# Nanobody mutations at an acylphosphatase interface

Target, acylphosphatase: MKTLLVRISGKVQGVWYRGWTVETAKGLGLAGWVRNRADGTVEALFHGPEAAVEAMLIACRGGPPSARVDDLRVTPVAAPDQPGFSQKPSL

Starting nanobody, numbered sequentially along its chain: QLQLQESGPGLVKPSETLSLTCTVSGGSVSVSGYSSGWIRQPPGKGLEWIGDIYDHGIRVYNPSLENRVTISVDTSKNQFSLKLSSVTAADTAVYYCARSKKPWGPSLDFDVRGQGTLVTVSS

In silico complex, binder last:
């Protein structure tokens, strides 16, 4: 099991990125969350089997069709305290 | 035989960017199932994981180094690199490049490591 915090930069807000993230992460059986940040980035936490987390990160490099992903900054973090995958309030 | 060799300036001024290159010979810089990464050892202290870049280009960094770290790969030169911005005396260390099986996090368990290069941060 791996838990990664991801900060996604580019044209990633206002392009359905968070909705796409929830659907994709649920399809991979991942726990975690996604939210917008005030600096224009999307922040997400992905928790699950290593292969599923890797598949999610590769998918995030593309994102939904209207997105342009310029960078992913990834750090290992502690596992989430709740199951499932959700949107969190923007910060 | 796979070999990794660090290169770059041995002296960096405070507030500037530390920049190192690792040249890979006897194999490819990008191999499925493996990461290319950087670790360091400050004087008199243990090894500290800095970060890794993976065969698909995703980078994972030590959270204690926050947004100061960038790791990149240049497949045409068979090299990968480290940039650490806004350095202080605390960044003085022997820096090693290394190859590991996809750790997806902090790891000092590597298959191959370079000889190391001392970088001193001083006025």
């Amino acid at each position: 099991m791996k838990t990664l915090l991801v900060r996604i930069s580019g044209k990633v807000q206002g392009v359905w990125y968070r909705g796409w993230t929830v659907e994709t992460a649920k399809g991979l059986g991942l726990a975690g969350w996604v939210r917008n940040r005030a600096d224009g980035t999307v922040e997400a936490l992905f928790h699950g089997p290593e292969a599923a987390v890797e598949a999610m990160l590769i998918a995030c490099r593309g994102g939904p069709p209207s997105a342009r992903v310029d960078d992913l900054r990834v750090t290992p973090v502690a596992a989430p305290d709740q199951p499932g995958f959700s949107q969190k309030p923007s910060l | 035989q796979l070999q990794l060799q660090e290169s770059g300036p041995g002296l960096v001024k405070p507030s500037e960017t530390l920049s190192l290159t690792c040249t890979v010979s006897g194999g490819s810089v990008s191999v499925s199932g493996y990461s290319s990464g950087w670790i360091r050892q400050p004087p008199g202290k243990g090894l500290e994981w800095i970060g890794d870049i993976y065969d698909h280009g995703i980078r994972v960094y030590n959270p204690s180094l926050e947004n100061r770290v960038t790791i990149s790969v240049d497949t045409s030169k068979n090299q990968f690199s480290l940039k650490l911005s806004s350095v202080t005396a605390a960044d003085t260390a022997v820096y090693y490049c290394a190859r590991s099986k996809k750790p997806w996090g902090p790891s000092l368990d590597f298959d191959v490591r370079g000889q190391g290069t001392l970088v001193t941060v001083s006025s």

Every structure and outcome here comes from computational prediction, and none has been measured.

## CDR2 against the target's helix and strand

Problem: Is H56Y tolerated without loss of predicted affinity?

Solution: No, predicted affinity falls below that of the starting design, which remains the current lead. The binder's His56 hydrogen-bonds to Glu54 on the target's helix and rests against target Ile58. The larger tyrosine may be unable to reproduce that arrangement, but the candidate has no reliable pose to inspect.

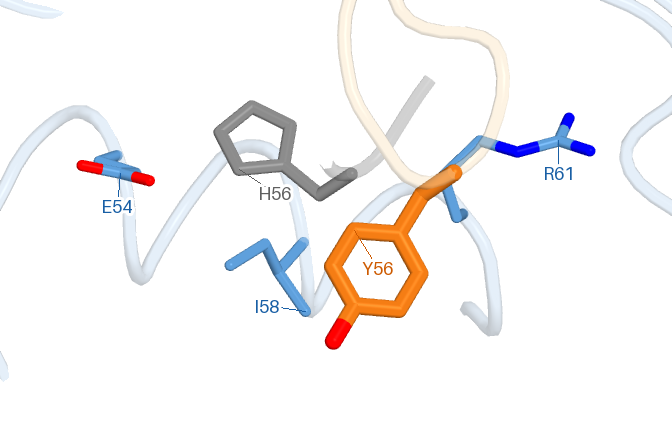
H56Y, with the old side chain in gray, the new one in orange, and target Glu54, Ile58 and Arg61 in blue. Each close-up shows one of several predicted models, with close polar atoms joined by dashes; the description keeps to bonds found in a majority of the models.

Problem: Is I58Y an upgrade over the current lead for predicted binding?

Solution: No, it is a large downgrade. The binder's Ile58 nestles against target Leu57, Ile58 and Arg61, whereas the tyrosine version cannot be placed with confidence. A long ring with a polar tip probably fits poorly where a compact, nonpolar side chain sits.

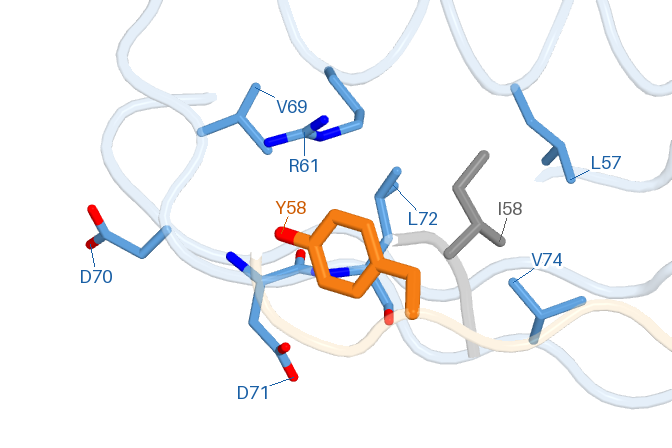
I58Y among target residues including Leu57, Arg61 and Leu72.

Problem: Does R59M give the target a stronger predicted partner than the current lead?

Solution: No, a roughly equivalent one, and the mutation is not kept. The binder's Arg59 forms a salt bridge with target Asp71. Methionine gives this up while its backbone hydrogen-bonds to that of target Val74, and the two chains' Ile58 residues lose contact. The salt bridge appears dispensable here.

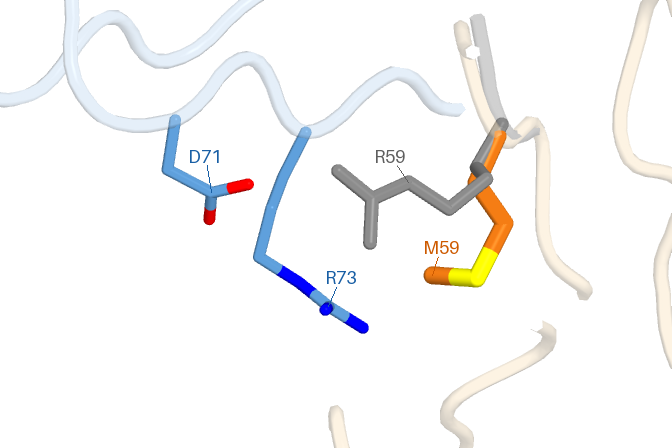
R59M beside target Asp71 and Arg73.

Problem: Does the current lead tolerate G57R without losing modelled affinity?

Solution: No, modelled affinity drops sharply. The binder's Gly57 only grazes target Arg61, and the arginine version yields no dependable pose. Crowding or charge repulsion could be responsible in this setting, though neither can be confirmed.

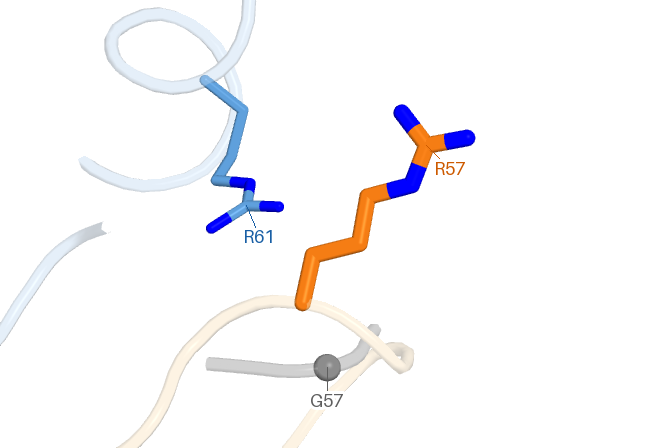
G57R near target Arg61.

## CDR1 and the strand-facing side of CDR2

Problem: Are S30L and Y61F together an upgrade for predicted binding?

Solution: Yes, and this candidate becomes the current lead. Binder position 30, in CDR1, makes no lasting target contact as serine or leucine. In CDR2, Phe61 lacks tyrosine's hydroxyl but still lies against target Arg73 and keeps the backbone hydrogen bond with target Val74. These unchanged contacts do not explain the gain, and neither mutation can be credited alone.

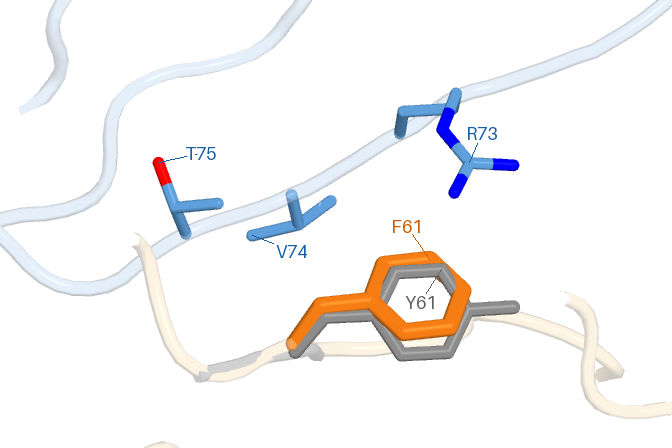
Y61F alongside target Arg73, Val74 and Thr75.

Problem: Is R59T expected to give the target a stronger partner?

Solution: No, a comparable one, so the binder keeps Arg59. Threonine preserves the backbone bond to target Val74, while shedding both the salt bridge to target Asp71 and a positive charge close to target Arg73. The lost attraction and the relieved repulsion may roughly cancel.

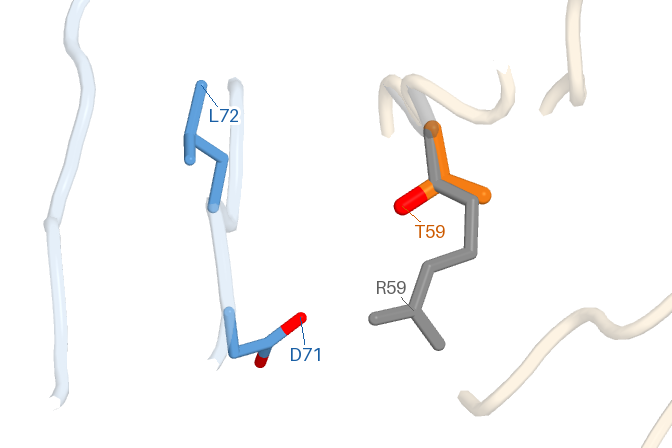
R59T beside target Asp71 and Leu72.

Problem: Is V60S tolerated with computed affinity intact?

Solution: No, the computed loss is large. The binder's Val60 sits against Val74 on the target's strand, and with serine the pose becomes uncertain. A small polar side chain probably cannot replace this hydrophobic contact.

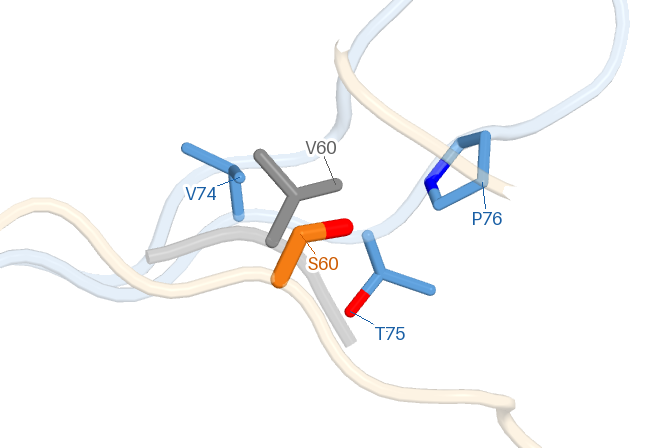
V60S facing target Val74, Thr75 and Pro76.

Problem: Is V60Y an upgrade for modelled binding?

Solution: No, it is a steep downgrade. Tyrosine offers more surface than the valine touching target Val74, yet no trustworthy pose emerges. Taken with serine, this suggests that both size and polarity matter here.

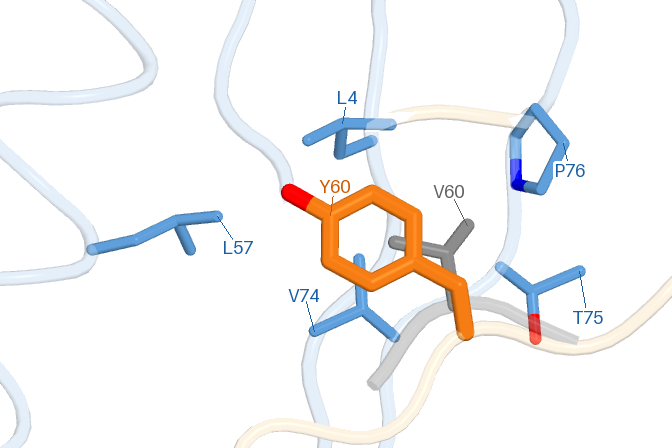
V60Y with target Leu4, Leu57 and Val74 to Pro76.

## CDR3 near the target's N-terminal strand

Problem: Does G105F make the nanobody a stronger predicted partner?

Solution: No, a far weaker one. The binder's Gly105 just brushes target Pro76, and the phenylalanine candidate has no well-defined placement. There may be no room for a ring, or the loop may need glycine's backbone freedom.

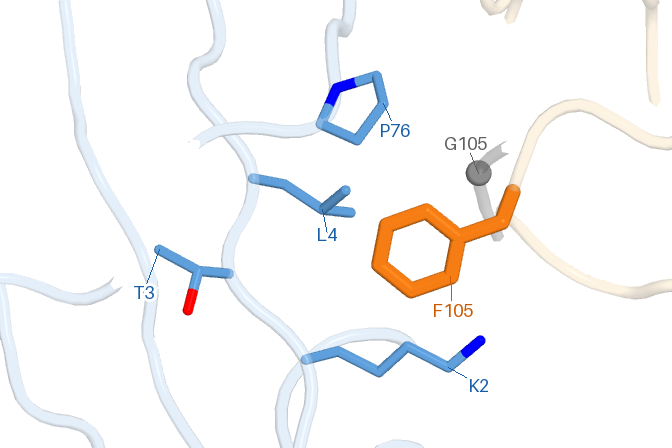
G105F near target Lys2, Thr3, Leu4 and Pro76.

Problem: Is P103R tolerated without loss of predicted affinity?

Solution: Yes, and predicted affinity even improves greatly, making this the current lead. The binder's Arg103 keeps proline's backbone hydrogen bond to target Lys2. Nearby, binder Trp104 gains contact with target Leu4, while binder Pro106 leaves target Pro76. Removing proline's constraint may let the loop settle better, since the arginine side chain shows no new interaction of its own.

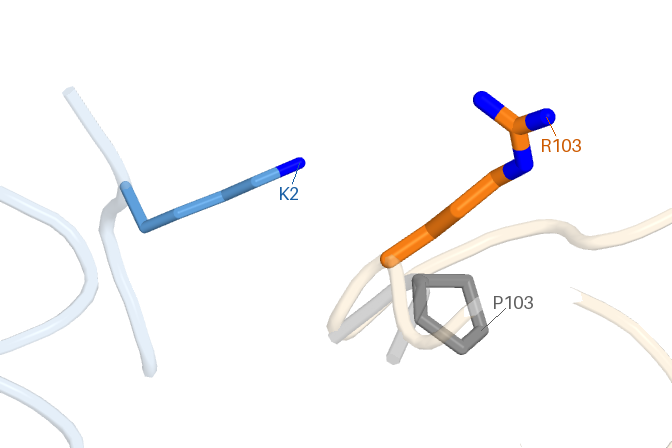
P103R next to target Lys2.

## Along CDR2, with a CDR3 contact to the helix

Problem: Is V60F an upgrade over the current lead for computed binding?

Solution: No, it is a major downgrade. The binder's Phe60 still touches target Val74 and also reaches Leu4 and Leu57, while binder Arg59 gains a backbone bond to target Val74. However, binder His56 loses its hydrogen bonds to target Glu54 and Arg61, and the two Ile58 residues separate. The ring seems to win its extra contacts by displacing the loop from the helix.

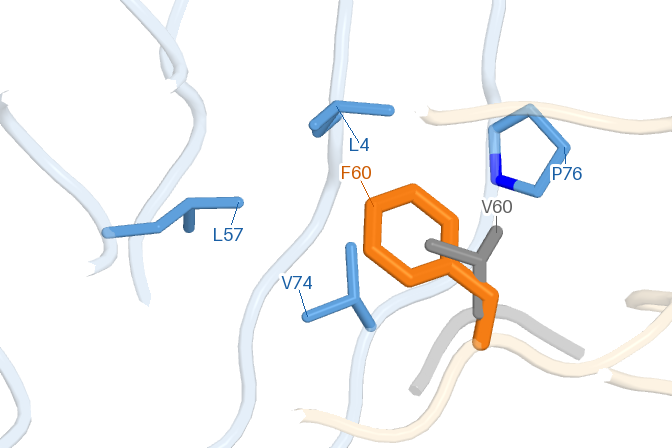
V60F among target Leu4, Leu57, Val74 and Pro76.

Problem: Does G57R, applied to the current lead, give the target a stronger predicted partner?

Solution: Yes, a stronger one, and the mutation is carried forward. Where glycine has no persistent contact, the binder's Arg57 lies against target Asp70 and hydrogen-bonds to the backbone of target Arg61, despite their like charges. Binder Arg57 and Arg59 gain backbone bonds with target Leu72, and Arg59 another with target Val74, much as neighboring strands pair in a sheet.

Binder Asp55 also gains a salt bridge to target Arg61. In exchange, binder His56 loses its bonds to target Glu54 and Arg61, and binder Ile58 leaves target Leu57. The same mutation fares badly in the starting design, so its benefit apparently depends on one or more of S30L, Y61F and P103R.

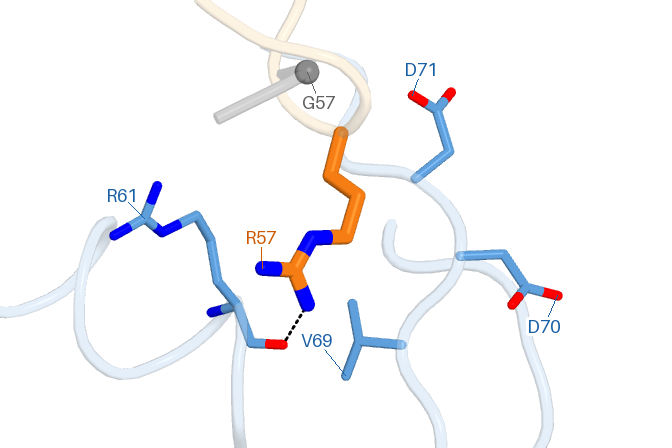
G57R, with the old binder laid onto the new pose, beside target Arg61, Val69, Asp70 and Asp71.

Problem: Are F61I and K102H tolerated together without loss of modelled affinity?

Solution: No, modelled affinity falls steeply. The binder's Ile61 retains the backbone bond to target Val74 but lacks phenylalanine's contact with target Arg73. In CDR3, Lys102 forms a salt bridge with target Glu54, whereas the shorter, mostly neutral histidine finds no stable partner. Binder Glu66 also loses its salt bridge to target Arg73, and binder Trp104 its contact with target Val74. Either mutation, or both, could be responsible.

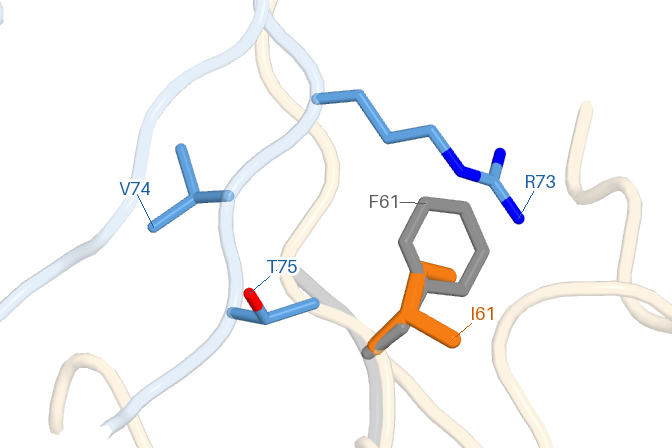
F61I alongside target Arg73, Val74 and Thr75.

Problem: Is D55Y an upgrade for predicted binding?

Solution: No, it is a large downgrade. Tyrosine removes the salt bridge from binder Asp55 to target Arg61 and makes no consistent contact itself. Binder Arg57 also lets go of target Arg61 and Asp70, and new packing by binder His56, Ile58 and Lys102 does not compensate. The aspartate's negative charge may be what allows the two arginines to sit together.

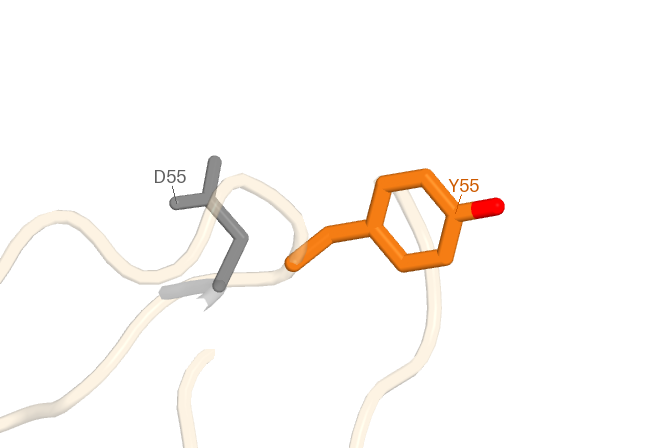
D55Y, with the old binder laid onto the new pose.

Problem: Is F61V expected to give the target a stronger partner?

Solution: No, a much weaker one. The binder's Val61 still touches target Arg73 and bonds to the backbone of target Val74, and binder Arg57 even adds a hydrogen bond to the backbone of target Val69. The contacts alone do not explain the drop. Possibly a flat ring covers the target arginine better than a short, branched side chain can.

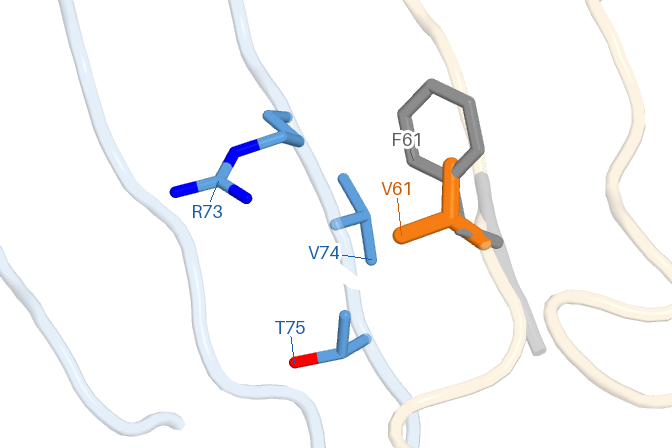
F61V facing target Arg73, Val74 and Thr75.

Problem: Is R59E tolerated without loss of computed affinity?

Solution: No, computed affinity suffers badly. The binder's Glu59 keeps the backbone bonds to target Leu72 and Val74 and gains a salt bridge to target Arg73, but it puts a negative charge beside target Asp71. Binder Asp55 loses its salt bridge to target Arg61, and binder Arg57 loses its hydrogen bond there and its contact with target Asp70, although binder His56 and Ile58 regain helix contacts. Since neutral replacements are tolerated in earlier candidates, charge reversal is the likelier cause than the absence of arginine.

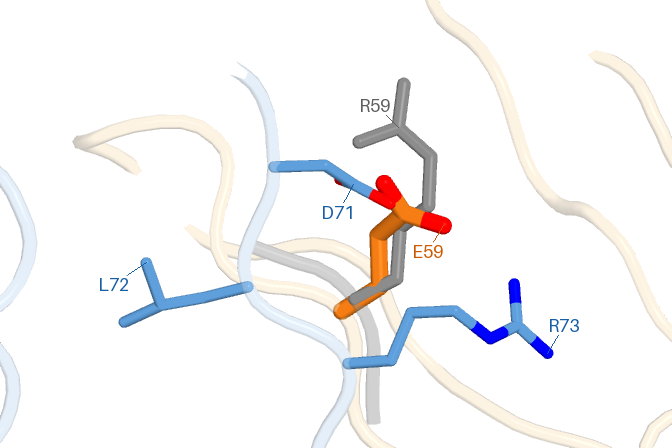
R59E beside target Asp71, Leu72 and Arg73.

## The whole interface

The best design carries S30L, G57R, Y61F and P103R, and is predicted to bind far better than the start.

Its sequence: QLQLQESGPGLVKPSETLSLTCTVSGGSVLVSGYSSGWIRQPPGKGLEWIGDIYDHRIRVFNPSLENRVTISVDTSKNQFSLKLSSVTAADTAVYYCARSKKRWGPSLDFDVRGQGTLVTVSS

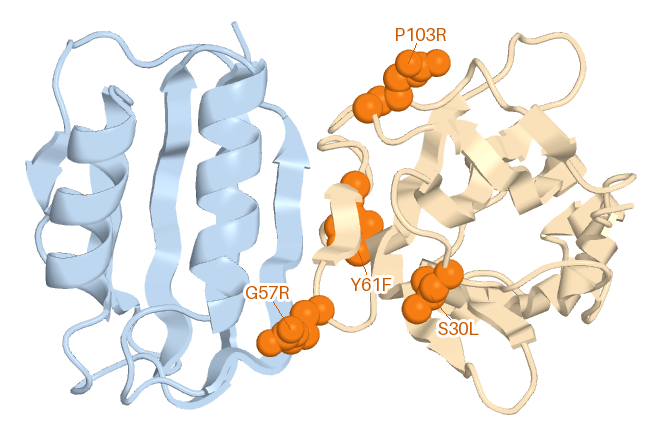
The final complex, with the target in pale blue, the binder in pale orange and the side chains that differ from the start as orange spheres.

The predictions favor a binder whose CDR2 backbone, at positions 57, 59 and 61, pairs with the target's strand at Leu72 and Val74. Around that pairing they favor compact hydrophobic side chains at binder positions 58 and 60, and an aromatic ring at 61 against target Arg73. Binder Asp55 and Arg57 engage target Arg61, though Arg57 helps only with the other retained mutations in the background. Binder position 59 accepts arginine or, in the settings tested, a neutral residue.

In CDR3, the favored design has Lys102 paired with target Glu54, arginine in place of proline at 103, and the broad ring of Trp104 spanning target Lys2, Leu4, Glu54, Leu57 and Val74. The binder's framework adds Trp49 and Pro63 against target Pro76, and Glu66 against target Arg73.

The predictions disfavor tyrosine at binder positions 55, 56 and 58, serine or aromatic rings at 60, a negative charge at 59, valine at 61, the F61I and K102H pair, and a bulky ring in place of Gly105.